# Side-chain replacements in a minibinder against UPF0102 protein DCS67_01635

Target, DCS67_01635 from Eubacteriales Family XII. Incertae Sedis: MGVNKRTVGLFYEKEAVQHLECLGYRLITQNYWTDSGEIDLVLIKDQTLYFVEVKYRSSDAFGSPRQAITYKKKINMKKSAMHYLKANHGDYQSFSISFMGITREANRLKFDFIENIFD

Starting 76-residue minibinder: DEKEIAEELVEAIKEAIEKAESNEELEDVVIEGLFLLFYYGQRYLSLKELYKLADEIEDFARRRRRRRSSEEEEEQ

Here is the predicted structure of the unmutated complex.
Amino acid sequence: MGVNKRTVGLFYEKEAVQHLECLGYRLITQNYWTDSGEIDLVLIKDQTLYFVEVKYRSSDAFGSPRQAITYKKKINMKKSAMHYLKANHGDYQSFSISFMGITREANRLKFDFIENIFD
Amino acid sequence: DEKEIAEELVEAIKEAIEKAESNEELEDVVIEGLFLLFYYGQRYLSLKELYKLADEIEDFARRRRRRRSSEEEEEQ
């Protein structure tokens, strides 16, 4: 198998962007790297900035979408989001730290978007 | 009022920065404090206002790091 995890991840990130753009989100940047980790997607909608982690899950995965995010990943998402906010002042009113779970059901992709994972 | 709550949070963060016993602890305190400030504060304050408070916290932390480094050198 010649496809690696990064290439698969980039494919699902692209699918997530297309889905969210259809819902009115606009991509600002992707794969924003910090010393604390990478933010997969940064989007904006209605003056709210969304920091999104994208995860592809097999259809055999069990549990809620929140269970796909480890404790260490949650910490790194906080740190990376704060890094972005400090470095990139913009015309937005609020922010959210979000999760996009993608599963394959038959020949279609199912998107489970959690706008705010810390509520 | 909302500004008073945010100011109390800023002062609590500064106190935790002063009490940090290592640079690793200091960095953790700053990051968690800024997250709490932004995450809860955005319900009451604009992000522009929150950036000003964040700058205040970062300035305070920067000065504390310098004092800690100087203290360590003097102890040698």

The target site combined a hydrophobic patch (Met82, Leu85, Phe95, Ile97) with charged neighbours (Lys78, Lys79, Lys86, Asp119). The binder laid its second helix across the patch, while its third reached the target loop around His89 and Tyr92. All replacements were made in the binder, and every residue named here from 71 upward belongs to the target. Structures and binding effects alike were computed and would need testing by experiment.

## 1. Phe38→Lys/Gln42→Leu/Leu47→Phe

In the second helix, Phe38 rested on target Met82, Leu85 and Phe95, and Gln42 hydrogen-bonded to the Phe95 backbone. Leu47, in the third, lay against Tyr92, Gln93 and Ser94. The predicted effect was negative. No reliable complex emerged, though placing a charge on the hydrophobic patch may have been costly.

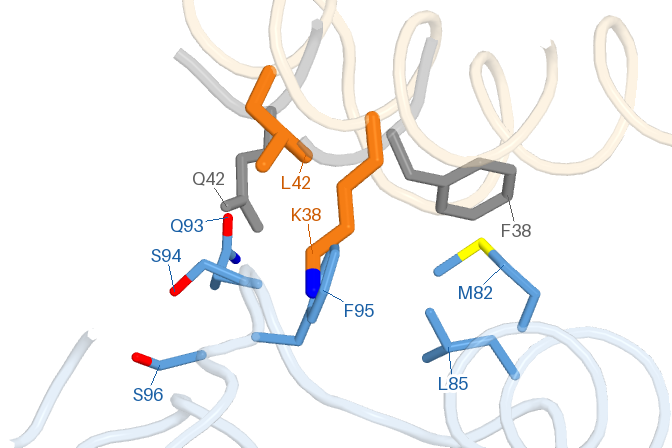
Phe38→Lys/Gln42→Leu overlaid on the earlier pose near target Met82, Leu85 and Phe95, with old side chains gray, new ones orange and target residues blue. The close-ups each come from a single predicted structure, whose polar contacts are dashed; a bond that most other predictions lack is treated as absent in the text.

## 2. Phe38→Tyr/Leu47→Arg

This mutant added a hydroxyl to the ring covering target Met82 and a charge beside Tyr92. It was a poorer predicted binder than the starting design. Its placement was too uncertain to implicate either replacement.

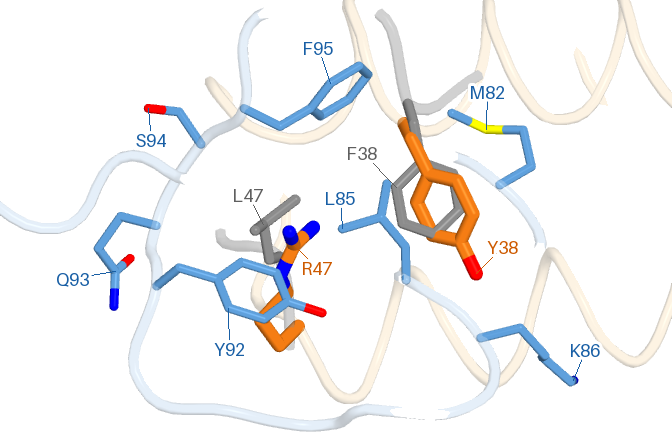
Phe38→Tyr/Leu47→Arg with target Met82, Leu85, Tyr92 and Phe95.

## 3. Tyr39→Lys/Leu47→Arg

Second-helix Tyr39 touched target Phe95 and Phe118 and hydrogen-bonded to Asn116 and Asp119; Leu47 bordered Tyr92. The predicted effect was strongly positive, and both replacements were carried forward.

Lys39 formed a salt bridge with Asp119 and hydrogen bonds to Asn116 and the Phe95 backbone. Arg47 bonded to Tyr92 and the Leu85 and Asn88 backbones. Long cationic side chains plausibly suited these oxygen acceptors, although their separate contributions were unresolved.

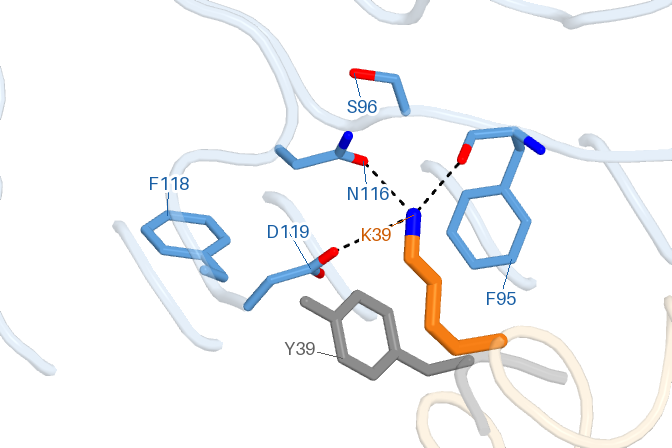
Tyr39→Lys with target Phe95, Asn116 and Asp119.

## 4. Phe35→Trp/Phe38→Tyr

Phe35 sat among target Lys78, Met82, Phe95 and Ile97, one helical turn from Phe38 on the same patch. Predicted binding was essentially unchanged, and the pair was not kept. Both larger rings retained their predecessors' partners, suggesting that the patch could accommodate them.

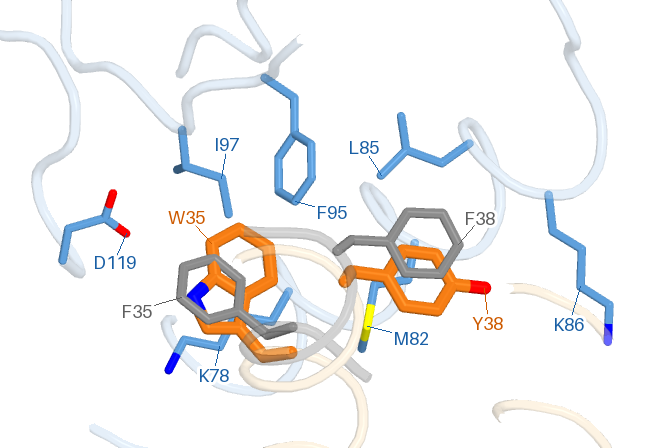
Phe35→Trp/Phe38→Tyr with target Lys78, Met82, Leu85 and Phe95.

## 5. Phe35→Met

A flexible thioether replaced the ring lying against target Phe95 and Ile97. The mutant was a far poorer predicted binder. Lost aromatic packing may have mattered in this particular sequence, but there was no dependable structure to show it.

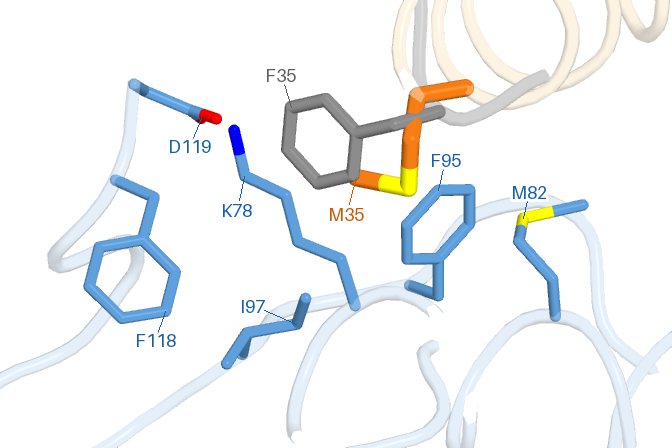
Phe35→Met with target Met82, Phe95 and Ile97.

## 6. Glu27→Met/Lys39→Met

Both second-helix residues had formed salt bridges, Glu27 with target Lys79 and Lys39 with Asp119. The predicted effect was strongly negative. The binder could not be placed reliably, possibly because methionine could sustain neither charge pair.

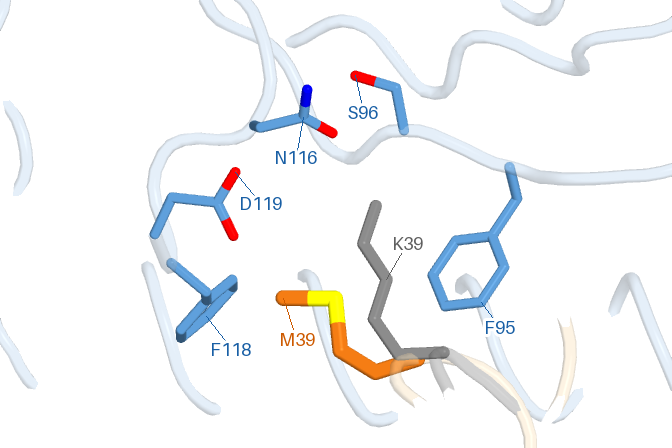
Lys39→Met with target Phe95, Asn116 and Asp119.

## 7. Gln42→Ile

In the best design so far, Gln42 touched target Phe95 but no longer bonded to its backbone. The replacement gave a better predicted binder and was retained. Ile42 contacted Leu85, Tyr92, Ser94 and Phe95, so a branched hydrocarbon probably fitted this largely nonpolar surface better than an amide.

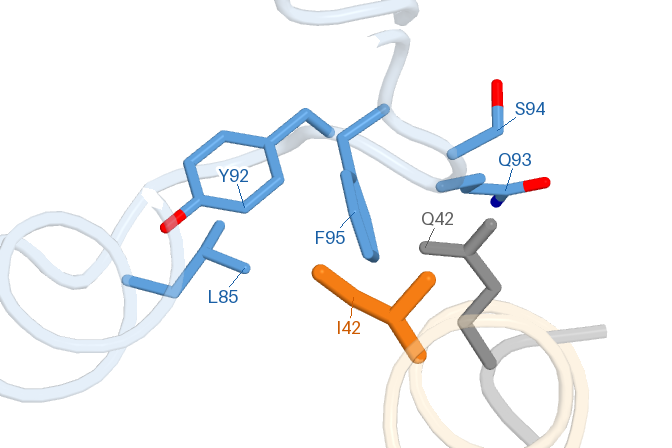
Gln42→Ile with target Leu85, Tyr92 and Phe95.

## 8. Glu32→Trp/Ile42→Ser/Arg43→Tyr

Second-helix Glu32 paired with target Lys78, Ile42 lay against Tyr92 and Phe95, and loop residue Arg43 grazed Gln93. Together the replacements had a strongly negative predicted effect. The binding geometry was unresolved; losing both a salt bridge and nonpolar bulk was a plausible cause.

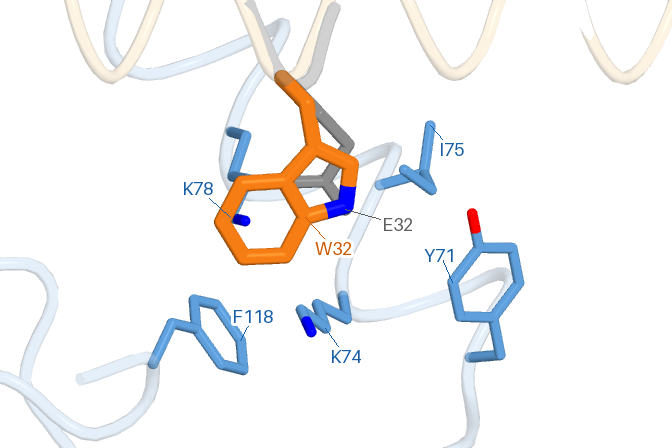
Glu32→Trp overlaid on the earlier pose near target Lys74, Ile75 and Lys78.

## 9. Phe35→Met/Tyr51→Phe/Glu58→Asp

Phe35 occupied the hydrophobic patch. In the third helix, Tyr51 hydrogen-bonded to target His89 and the Leu85 backbone, while Glu58 paired with Lys86. The predicted effect was about neutral, and the mutant was set aside.

Met35 kept the ring's partners, Phe51 lost the hydrogen bonds, and Asp58 scarcely reached Lys86, which paired with binder Asp55 instead. These contacts did not clearly explain why Met35 was tolerated here but not in mutant 5.

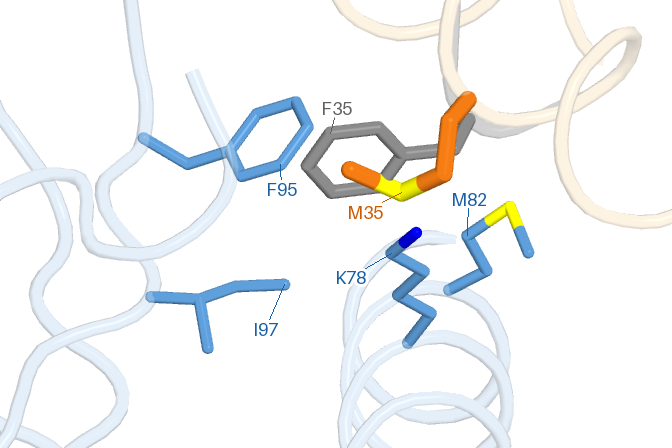
Phe35→Met with target Lys78, Met82, Phe95 and Ile97.

## 10. Ile31→Val/Phe38→Leu

On the second helix, Ile31 touched target Ile75, Lys79 and Met82, and Phe38 touched Met82, Leu85, Lys86 and Phe95. The mutant was a better predicted binder and became the best design so far.

Val31 kept Ile75 and Lys79, and Leu38 kept Met82 and Phe95. Binder Arg47 gained contact with His89 and Tyr51 bonded to the Lys86 backbone, although Glu58 lost its salt bridge. Smaller hydrophobic side chains may have let the helices settle more favorably.

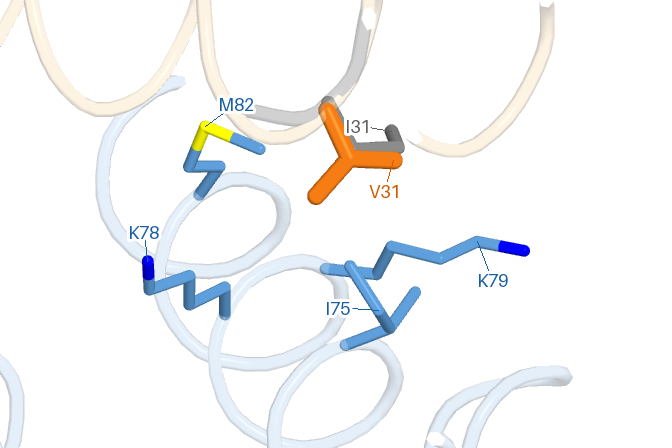
Ile31→Val with target Ile75, Lys79 and Met82.

## 11. Glu32→Gln/Leu38→Lys/Lys39→Val

Glu32 and Lys39 paired with target Lys78 and Asp119, respectively, while Leu38 covered Met82 and Phe95. A far poorer predicted binder resulted, with no trustworthy bound arrangement. Removing the salt bridges, placing a charge on the patch, or both could have been responsible.

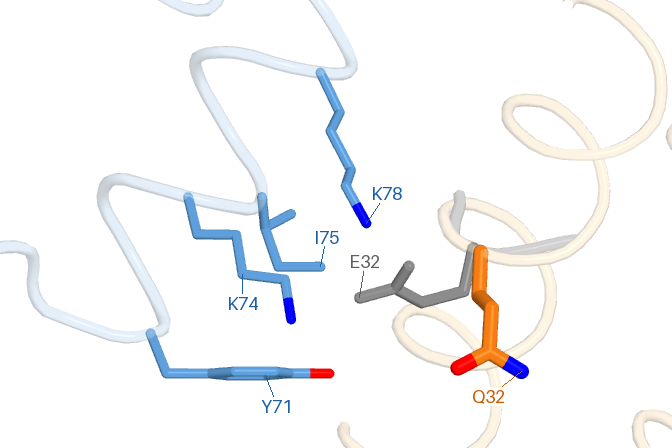
Glu32→Gln overlaid on the earlier pose near target Lys74, Ile75 and Lys78.

## 12. Asp28→Gly/Phe35→Trp/Arg43→Pro

Second-helix Asp28 hydrogen-bonded to target Tyr71, Phe35 met Lys78, Phe95 and Ile97, and Arg43 brushed Gln93 and Ser94. The predicted effect was positive, and all three replacements were kept.

Trp35 added contacts with Ala81 and Met82 and a hydrogen bond to Asp119, whereas Gly28 and Pro43 hardly engaged the target. The indole's size and NH group may have helped. However, mutant 4 had included Trp35 without benefit, so its neighbours or backbone effects of glycine and proline could also have mattered.

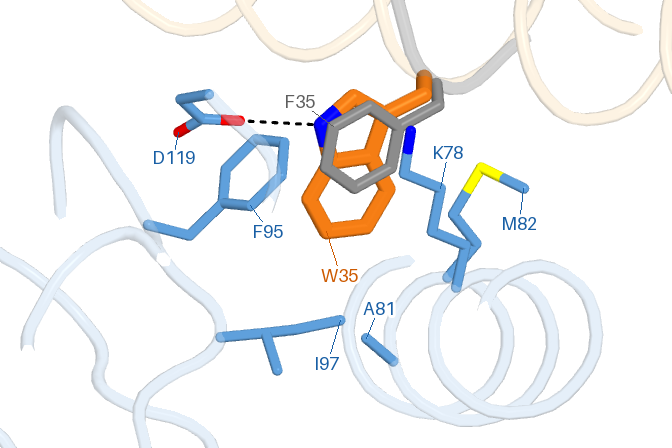
Phe35→Trp with target Ala81, Met82, Phe95 and Asp119.

## 13. Lys39→Met/Asp55→Glu

Lys39 linked target Asp119 and the Phe95 backbone, while third-helix Asp55 only skimmed Lys86. This mutant was a poorer predicted binder. Met39 still touched Phe95 but made neither polar link, the likely cause; Glu55 found no lasting partner.

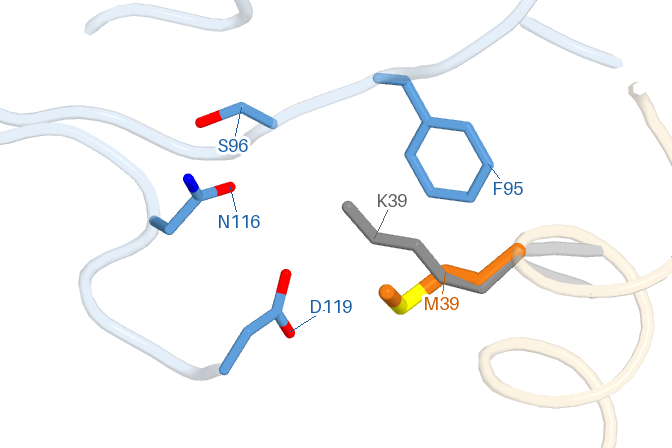
Lys39→Met beside target Phe95, Ser96 and Asp119.

## 14. Leu34→Phe

Leu34, in the second helix, rested against target Met82. Enlarging it had a strongly negative predicted effect. Phe34 still met Met82, but binder Val31, Ile42 and Arg47 lost contacts with Lys78, Tyr92 and the Gly90 backbone, respectively. The ring may have pushed the binder out of position.

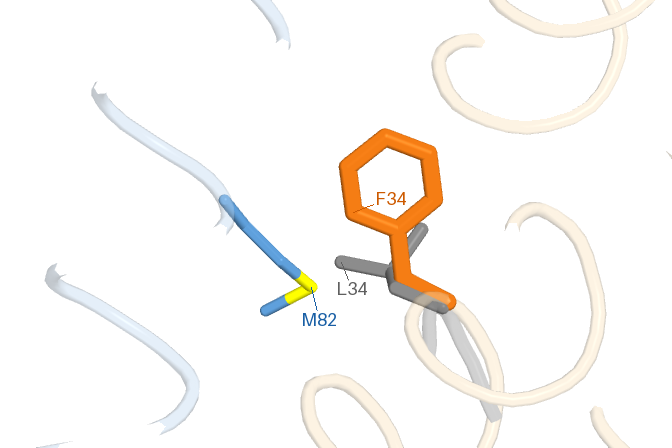
Leu34→Phe with target Met82.

## 15. Lys39→Phe

The lysine bonded to target Asp119 and the Phe95 backbone was replaced on its own. The predicted effect was negative. Phe39 preserved only nonpolar contact with Phe95, suggesting that packing could not substitute for the charged amine.

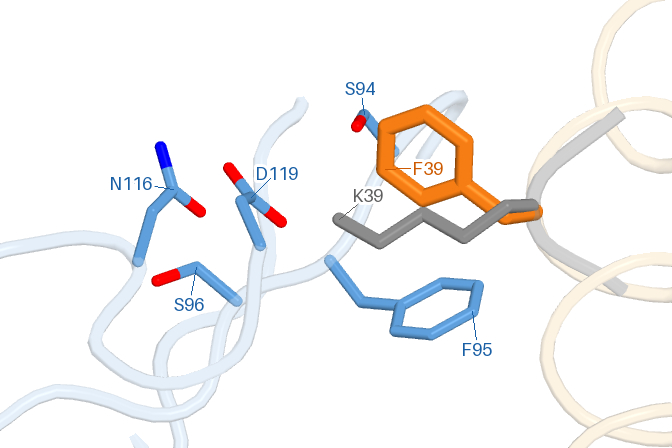
Lys39→Phe with target Phe95, Asn116 and Asp119.

## 16. Ile5→Arg/Ile42→Leu

First-helix Ile5 had no stable target contact, while Ile42 touched Tyr92, Gln93 and Phe95. Predicted binding stayed about the same, and neither replacement was adopted. Arg5 remained off the interface and Leu42 kept the same partners, suggesting that either branching pattern fitted.

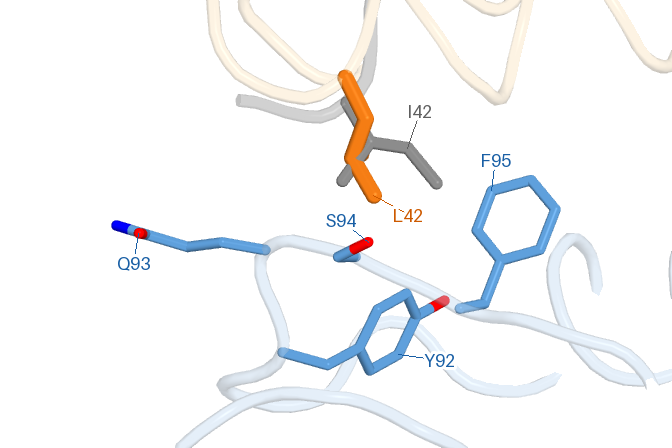
Ile42→Leu with target Tyr92, Gln93 and Phe95.

## The final design and what the predictions favor

Mutant 12 was the best overall: DEKEIAEELVEAIKEAIEKAESNEELEGVVVEGLWLLLKYGIPYLSRKELYKLADEIEDFARRRRRRRSSEEEEEQ

It carried Asp28→Gly/Ile31→Val/Phe35→Trp/Phe38→Leu/Tyr39→Lys/Gln42→Ile/Arg43→Pro/Leu47→Arg and was a far better predicted binder than the start, with a confidently modelled interface.

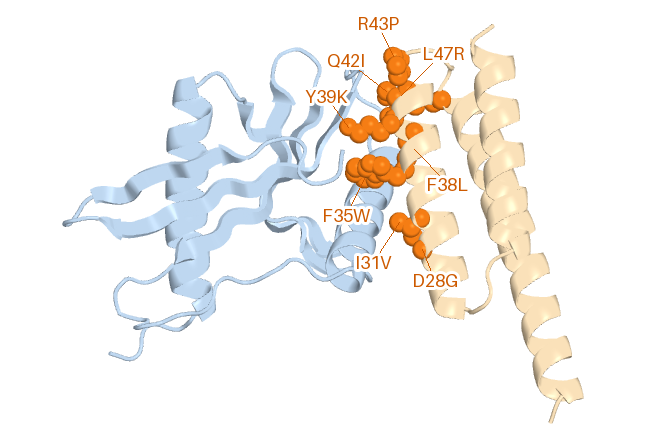
The final complex, with the target pale blue, the binder pale orange and changed side chains as orange spheres.

The predictions favor a nonpolar second-helix face over target Met82 and Phe95. On the binder, this means a large aromatic at 35, modest aliphatic side chains at 31, 34 and 38, and isoleucine or leucine at 42. Around that core they favor complementary polar groups: Glu27 and Glu32 facing target Lys74, Lys78 and Lys79, Lys39 reaching Asp119, and Arg47 and Tyr51 bonding to the target backbone at Gly90 and Lys86.

They argue most directly against phenylalanine at 34 and a nonpolar residue at 39, while methionine at 35 depended on context. Lysine at 38, serine at 42 and loss of the glutamate at 27 or 32 also appear best avoided, although these were tested only alongside other replacements.